The target is aminodeoxychorismate/anthranilate synthase component 2 from Bacteroidota: MKILLIDNNDSFTYNLLHLIKSVCNNNDSVEVCSSNGITEKKLADSTRIIISPGPGTPAEAKKFHKIIRSYEQQIPILGICLGHQIIAESYGAVTYNLTRPAHGIQSEISITDHTDIFRGMQSNIMAGRYHSWCVSSENLPDCLKITAADNAGNIMAISHCEYNIFGVQFHPESFMTDYGKIIMSNFLNLNQL

The starting design is a 63-residue minibinder: NRKEEILERLEYIMYLLQQAIYKYDYEAANAGSYDYEYYKRRREYYQKIFDELRELYYKIQDQ

Folding the sequences together gives this model.
């Protein structure tokens, strides 16, 4: 596999890189790429794309929306935290600001769809959270389904109904997240080839 | 090959720095007001070093 990890100045990108490498085989490669260094060659050569928290600018957000829609049928894509929000927004979802931001907390997450990235996992896990925004369930686009939520009903994971496009609001690379290796391994092994 | 070895060493150092940043963020979030400033300053110190290494990493990668 050729895995492209897109870094947009996230505080946890290299913890995420460490997690990805921990579940890779010796024949797999992982490239960390700055969001400003993305090329069509890097994208086209990739067999998996992982988006860390998203851009601070409208131009960068527009670039990610284009990448997601251009490769959605060809390459499995996973968005984490802000990357999850960018994926949701590229399909027409909206976000809302939490009254109390989640910065460095652990909370219980209920998994409601045990296919694909959550295959073989128990229904409730503890997860690390670091976010002030959440994807709104109101008027969620029909092409997206909710695959995990917290106890208050906030969306914690989404998947595209047709394509291998996934988002998780929580941090699988966090020490506070149970089974982060299983989630990452399930994503990387989608379609097995 | 030397490029790949240098990048791997930097990746590991940056991983260790982000683990430290993560731990200080956690401690600051759970601290009383007295300890909050201590953890925040430590976090900022490691973040500055990390930002410099990240720039170096991408410069080496693009050579």

The site centres on the target's N9–F12 loop and the following helix, which presents Y14, N15, L17, H18 and K21. To one side lie the target's strand residues H103–Q106 and Y130, with the S174–M176 loop; to the other lie its strand residues D7 and E31–S34. The changes fall on two binder helices, and each trial is made on and compared with the reference, the best design so far. All structures and outcomes here are model predictions, untested by experiment.

## Trial 1: E11G/Q61A

With E11G/Q61A in place, the target is predicted to be engaged less well than by the starting design. The changes strip a carboxylate from the binder's first helix and an amide from its second. Neither design can be placed reliably on the target, so contacts cannot explain the loss, and both changes are dropped.

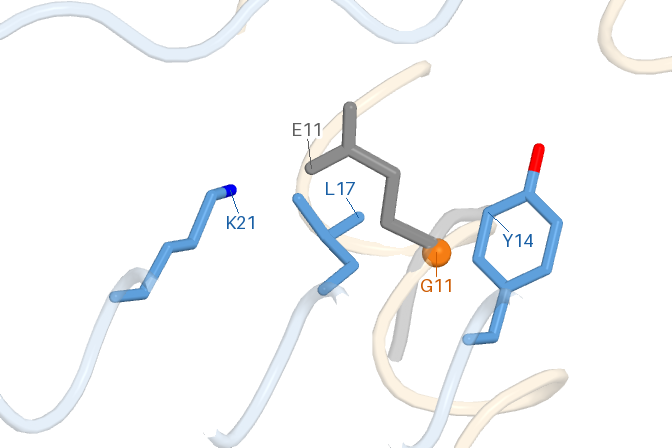
E11G near target Y14, L17 and K21, with the old side chain gray, the new one orange and target residues blue. Only one of the repeated predictions is pictured each time, with dashes for its possible hydrogen bonds; only those that persist from model to model count as bonds in the text.

## Trial 2: E11I

Were the binder to take on E11I, the expected result would be a loss of binding. A branched hydrocarbon replaces the acid, and the binding mode remains undefined. Isoleucine, like glycine, is a poorer helix former than glutamate, which may contribute. The reference keeps E11.

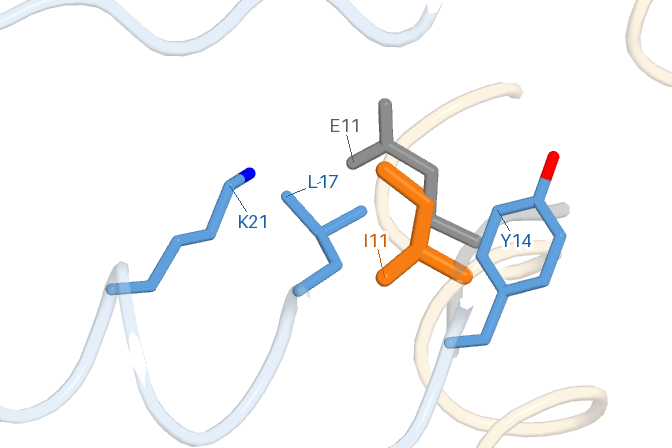
E11I with target Y14, L17 and K21.

## Trial 3: E11D/Q61H

E11D/Q61H, when placed in the reference, shifts predicted binding unfavorably. Aspartate retains the charge on a shorter side chain, but with histidine arriving too and no dependable pose to inspect, the cause is unclear. Neither change is kept.

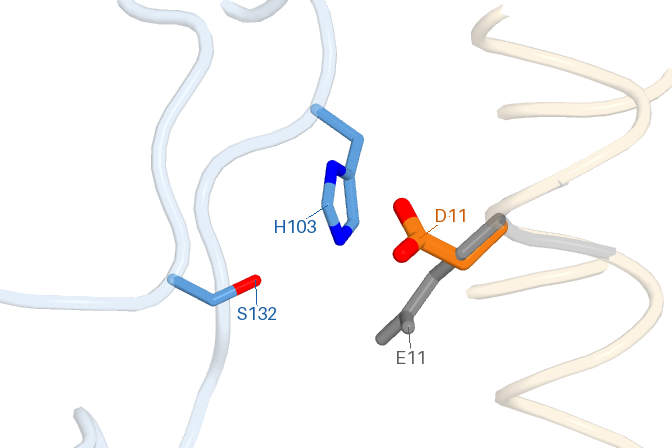
E11D with target H103 and S132, the old binder laid onto the new pose.

## Trial 4: Q18R/D25E

With Q18R/D25E in place, modelled engagement is poorer than for the reference. The first helix gains a long cation and a longer acid, yet the binder still has no settled position from which to read contacts. The starting design remains the reference.

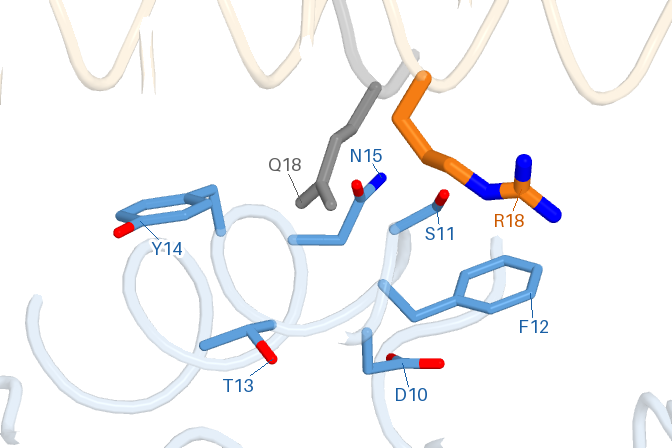
Q18R beside target residues D10 through N15.

## Trial 5: R43Q

Were the binder to take on R43Q, predicted binding would be essentially unchanged. Removing this positive charge from the second helix leaves the pose as uncertain as before, and the change is not carried forward.

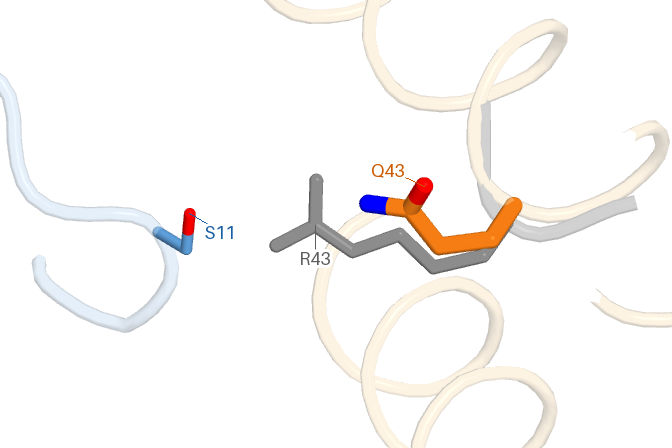
R43Q beside target S11.

## Trial 6: Y22E

Y22E, when placed in the reference, brings a large favorable shift in predicted binding. The binder now adopts a well-defined pose. Its E22, on the first helix, lies against target F12, Y130, S174 and F175 and hydrogen-bonds to target N15, Y130 and S174.

Glutamate plausibly suits this spot because its methylenes can rest against aromatic rings while its carboxylate accepts hydrogen bonds from hydroxyl and amide groups. Tyrosine may be too bulky to do likewise. This design becomes the reference.

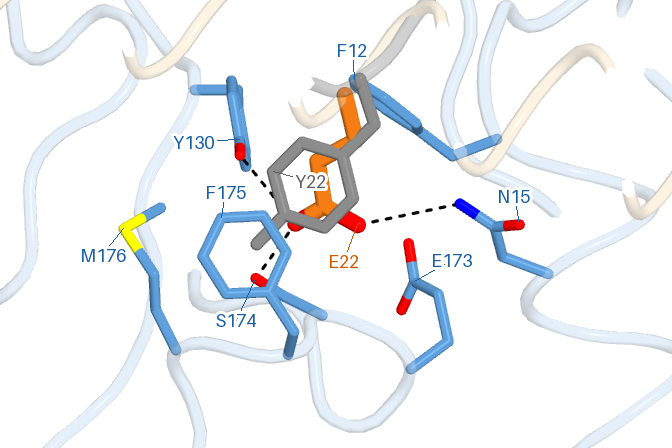
Y22E among target F12, N15, Y130 and E173 through M176.

## Trial 7: R54Y/Q61I

With R54Y/Q61I in place, the target is predicted to be engaged about as well as by the reference. On the second helix, binder R54 hydrogen-bonds to the backbone of target N9 and D10; tyrosine instead bonds to target D7 and N9 and packs against these and Y14. Binder Q61 bonds to the backbone of target V32, which isoleucine only grazes. Elsewhere, binder Y57 gains packing with target Y14, while binder Q47 loses its bond to target S11. Gains and losses seem to cancel, and the reference stands.

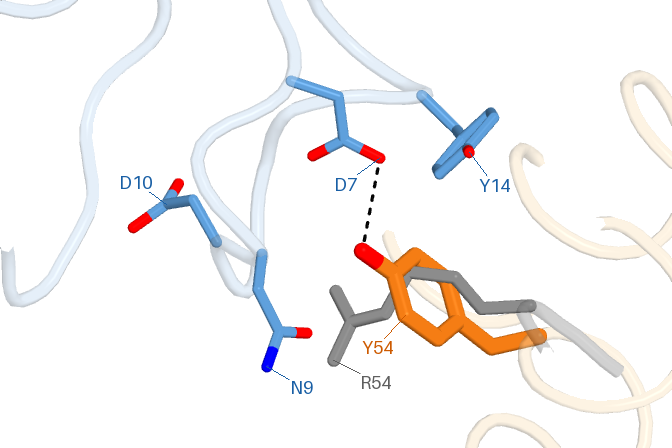
R54Y with target D7, N9, D10 and Y14.

## Trial 8: M14L

Were the binder to take on M14L, the computed result would be weaker binding. Both side chains reach from the first helix to rest against target Y14, so the contacts do not explain the difference. Flexible methionine may fit the ring better in this setting. The reference keeps M14.

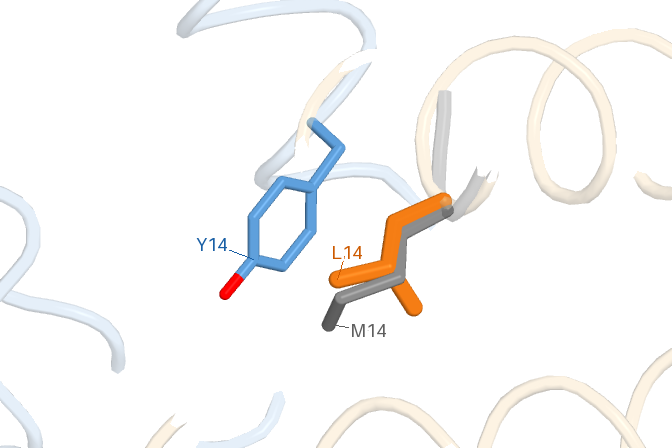
M14L against target Y14.

## Trial 9: Q18M/F50L

Q18M/F50L, when placed in the reference, shifts predicted binding sharply for the worse. Binder Q18 hydrogen-bonds to the backbone of target D10, S11, T13, Y14 and N15, where the loop turns into the helix. Methionine packs against target S11, F12 and N15 but makes none of those bonds. On the second helix, binder F50 lies against target Y14, whereas leucine meets target S11.

Binder E11 also leaves target Y14, and binder R43 and R54 lose their bonds to target S11 and the N9 backbone, respectively. Covering polar backbone with a nonpolar side chain is probably costly, though the lost aromatic contact could matter too. Both changes are dropped.

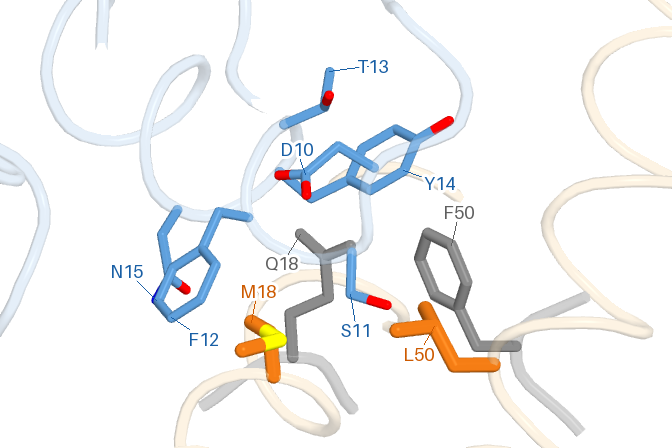
Q18M/F50L with target residues D10 through N15.

## Trial 10: Y15F

With Y15F in place, modelled engagement roughly matches the reference. Either ring extends from the first helix across target Y14, N15 and H18, suggesting that the hydroxyl adds little. The reference retains its tyrosine.

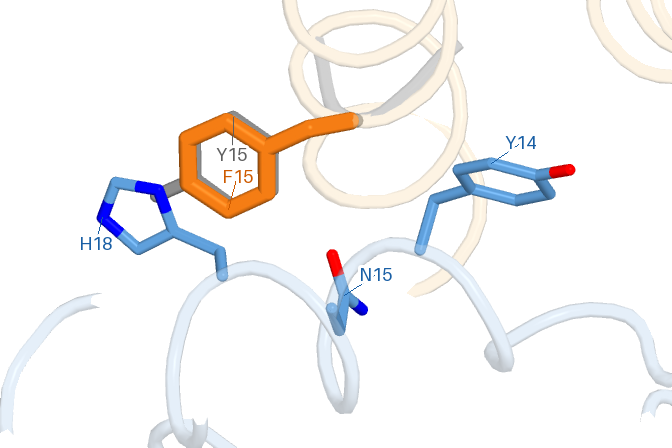
Y15F against target Y14, N15 and H18.

## Trial 11: E22Q/Y57H

Were the binder to take on E22Q/Y57H, the result would be a large predicted loss of binding. Binder Q22 still sits against target F12, S174 and F175, but it exchanges glutamate's bonds to target N15, Y130 and S174 for bonding to the F175 backbone. Binder H57 makes closer contact than the tyrosine it replaces, bonding to target Y14 and packing against Y14 and V32, and binder Y58 also reaches target V32. Since the lost contacts belong to binder E22, its carboxylate is the likelier explanation, although the pair does not isolate it. Neither change is kept.

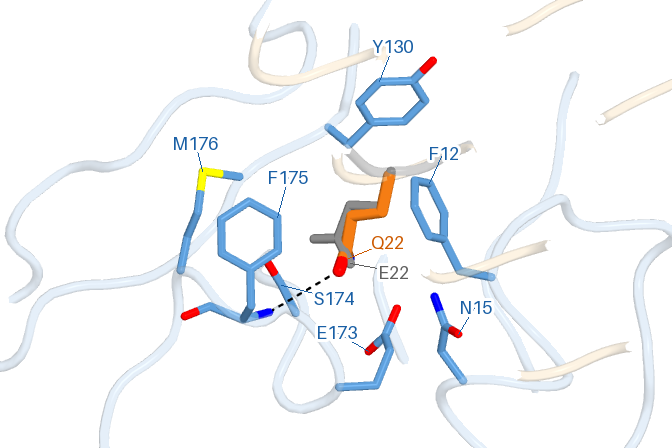
E22Q among target F12, N15, Y130 and E173 through M176.

## Trial 12: Q18T/R54T

Q18T/R54T, when placed in the reference, leaves predicted binding about where it was. Of glutamine's backbone partners, binder T18 keeps only target S11, while packing against target F12 and N15. Binder T54 gives up arginine's bonds and merely brushes target D7. In return, binder I21, F50 and Y58 gain packing against target F12, S11 and V32, respectively. Smaller side chains may let the helices settle in a way that offsets the lost bonds. The reference is unchanged.

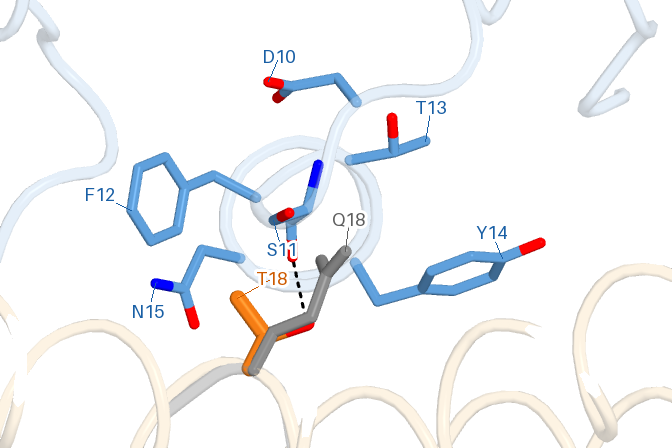
Q18T beside target residues D10 through N15.

## Trial 13: M14I/Q61E

With M14I/Q61E in place, the target is predicted to be engaged far less well than by the reference. Isoleucine still meets target Y14, but binder E61 loses the bond to the target V32 backbone and finds no lasting contact. Binder Q18 also loses its bond to the target D10 backbone, and binder R43 its bond to target S11.

The bond to target V32 also disappears in trial 7 without net cost, so its loss is probably not the whole story. The added negative charge or isoleucine's branching near the backbone could contribute. Both changes are discarded.

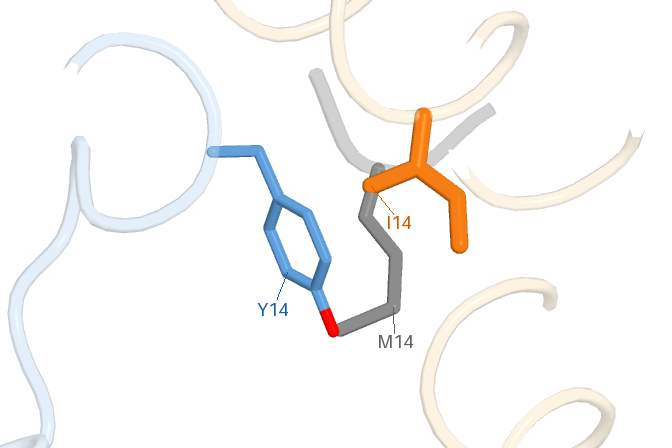
M14I against target Y14.

## Trial 14: Q18L/R43M

Were the binder to take on Q18L/R43M, expected binding would fall steeply. Neither new side chain can reproduce the hydrogen bonds from binder Q18 to the target backbone or from binder R43 to target S11, and the binder no longer has a reliable pose. As in trial 9, a sizeable nonpolar group at binder position 18 is suspect, but again it comes with another change. The reference stands.

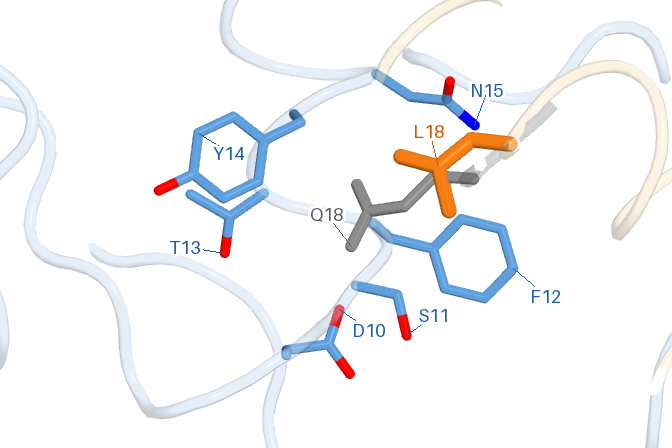
Q18L beside target residues D10 through N15.

## Trial 15: M14L/Q18G

M14L/Q18G, when placed in the reference, shifts predicted binding favorably. Leucine keeps the contact with target Y14, while glycine gives up glutamine's whole hydrogen-bond network and only skims target S11, F12 and N15. Bonds from binder E22 to target N15 and from binder R43 to target S11 go too. However, binder I21, F50 and Y58 gain packing against target F12, S11 and V32, just as in trial 12.

Because M14L alone is unfavorable, the gain appears to depend on Q18G, by itself or together with leucine. Removing the side chain may make room for the target loop and let both helices seat more closely. The new reference carries both changes.

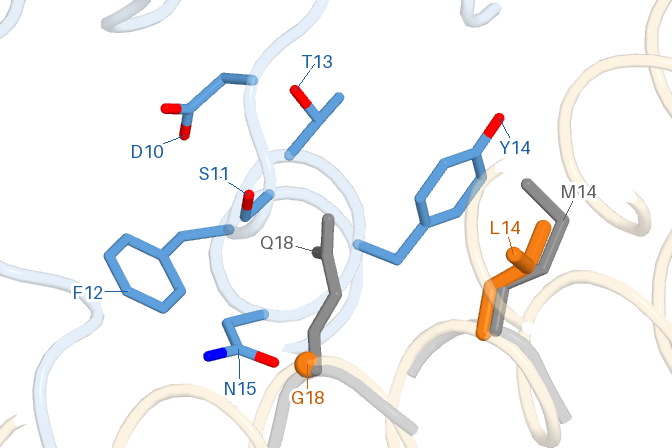
M14L/Q18G with target residues D10 through N15.

## Trial 16: Y15N/Q47Y

With Y15N/Q47Y in place, computed engagement is about level with the reference. The new asparagine keeps contact with target Y14 and H18 but not target N15. Binder Y47 loses glutamine's bond to target S11 and hardly touches it. Possibly in compensation, binder R43 regains its bond to target S11, and the binder's G18 backbone bonds to target N15. Neither change is carried forward.

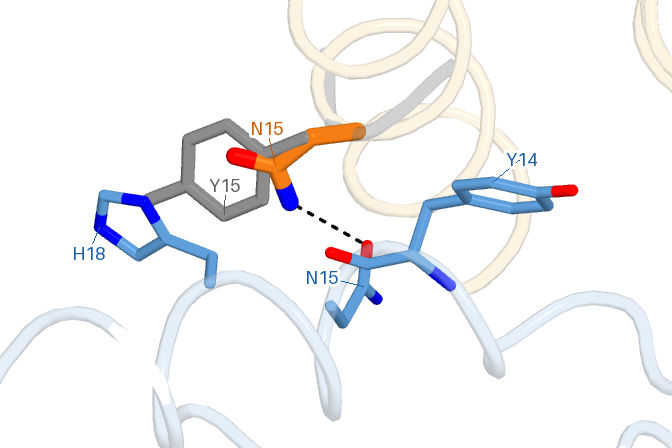
Binder Y15N against target Y14, N15 and H18.

## Trial 17: E22L

Were the binder to take on E22L, the predicted result would be a loss of binding. Leucine preserves packing against target F12, Y130 and F175 but cannot hydrogen-bond to target Y130 or S174. Binder Q19 trades a backbone hydrogen bond to target N15 for packing, and binder F50 gains contact with target D10. Hydrophobic contact alone apparently cannot replace the carboxylate's bonds, and the reference keeps E22.

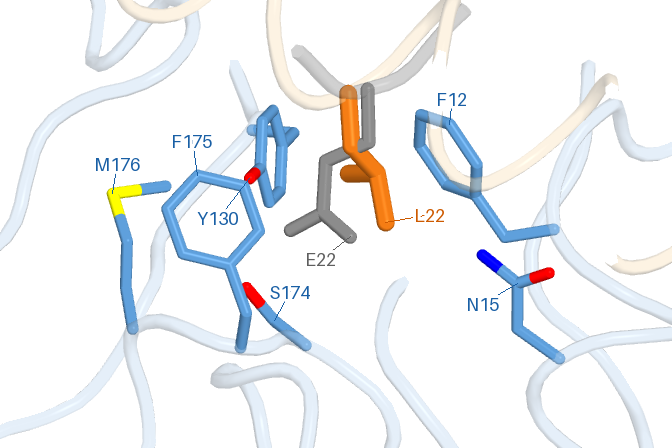
E22L among target F12, N15, Y130 and S174 through M176.

## Trial 18: D25M/N30R

D25M/N30R, when placed in the reference, moves predicted binding in a favorable direction. On the first helix, binder D25 scarcely reaches target F12 and Y130, whereas methionine packs against both rings. Binder N30 only grazes target G104, whereas arginine hydrogen-bonds to its backbone. Binder F50 gains contact with target D10, although binder I21 leaves target F12 and binder R54 loses its bond to the target D10 backbone.

Both longer side chains seem to span gaps with suitable chemistry, a nonpolar chain for aromatic rings and a donor for a backbone carbonyl. Their contributions cannot be separated, and both are kept.

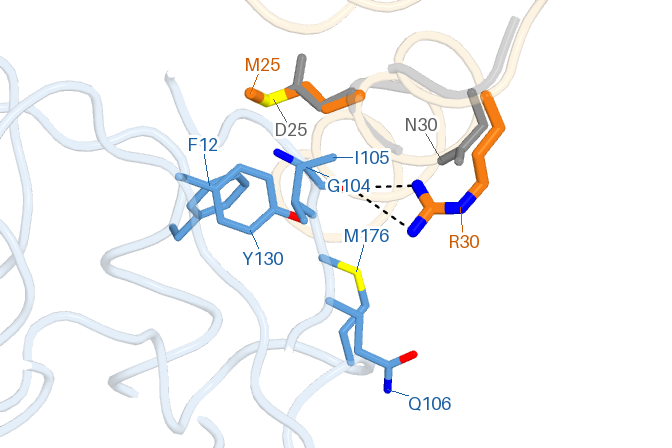
D25M/N30R with target F12, G104, I105, Q106, Y130 and M176.

## The resulting design

The best design overall carries M14L/Q18G/Y22E/D25M/N30R. It has a confidently modelled interface and is predicted to bind far better than the start.

Its sequence is: NRKEEILERLEYILYLLGQAIEKYMYEAARAGSYDYEYYKRRREYYQKIFDELRELYYKIQDQ

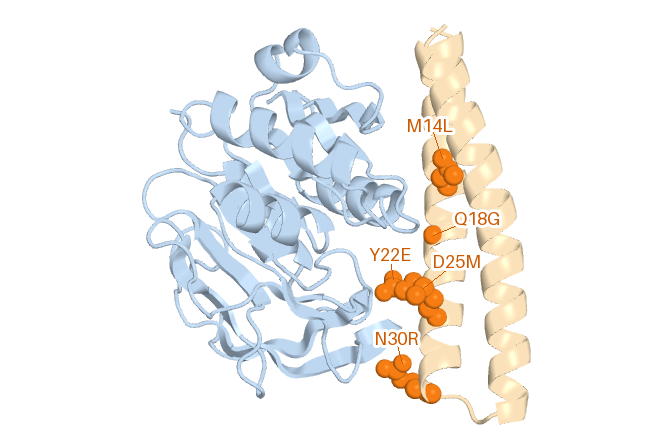
The whole final complex, with the target pale blue, the binder pale orange and side chains that differ from the start as orange spheres.

## What this target wants from a binder

Above all, the predictions favor glutamate at binder position 22, nestled among target F12, Y130 and F175 and hydrogen-bonded to target Y130 and S174. Nearby, they favor the pairing of methionine at binder position 25, against the same aromatic patch, with arginine at position 30, reaching the target G104 backbone. Binder Y26 covers target F175 and M176, though it is never varied.

Opposite the target's D10–N15 stretch, the predictions favor leaving room: glycine at binder position 18, alongside leucine at 14, does best, while glutamine and threonine are accommodated. Target Y14 is surrounded by binder E11, L14, Y15 and F50, with binder E11 also forming a salt bridge to target K21. Along the second helix, binder Q47, R54, Y58 and Q61 offer hydrogen bonds to target S11, N9, D7 and V32, respectively. Binder positions 15, 47 and 54 appear fairly tolerant of substitution.

The predictions argue against replacing the carboxylate at binder position 22. With less certainty, since these changes come in pairs, they also disfavor methionine, leucine or arginine at binder position 18, and isoleucine at 14 combined with glutamate at 61.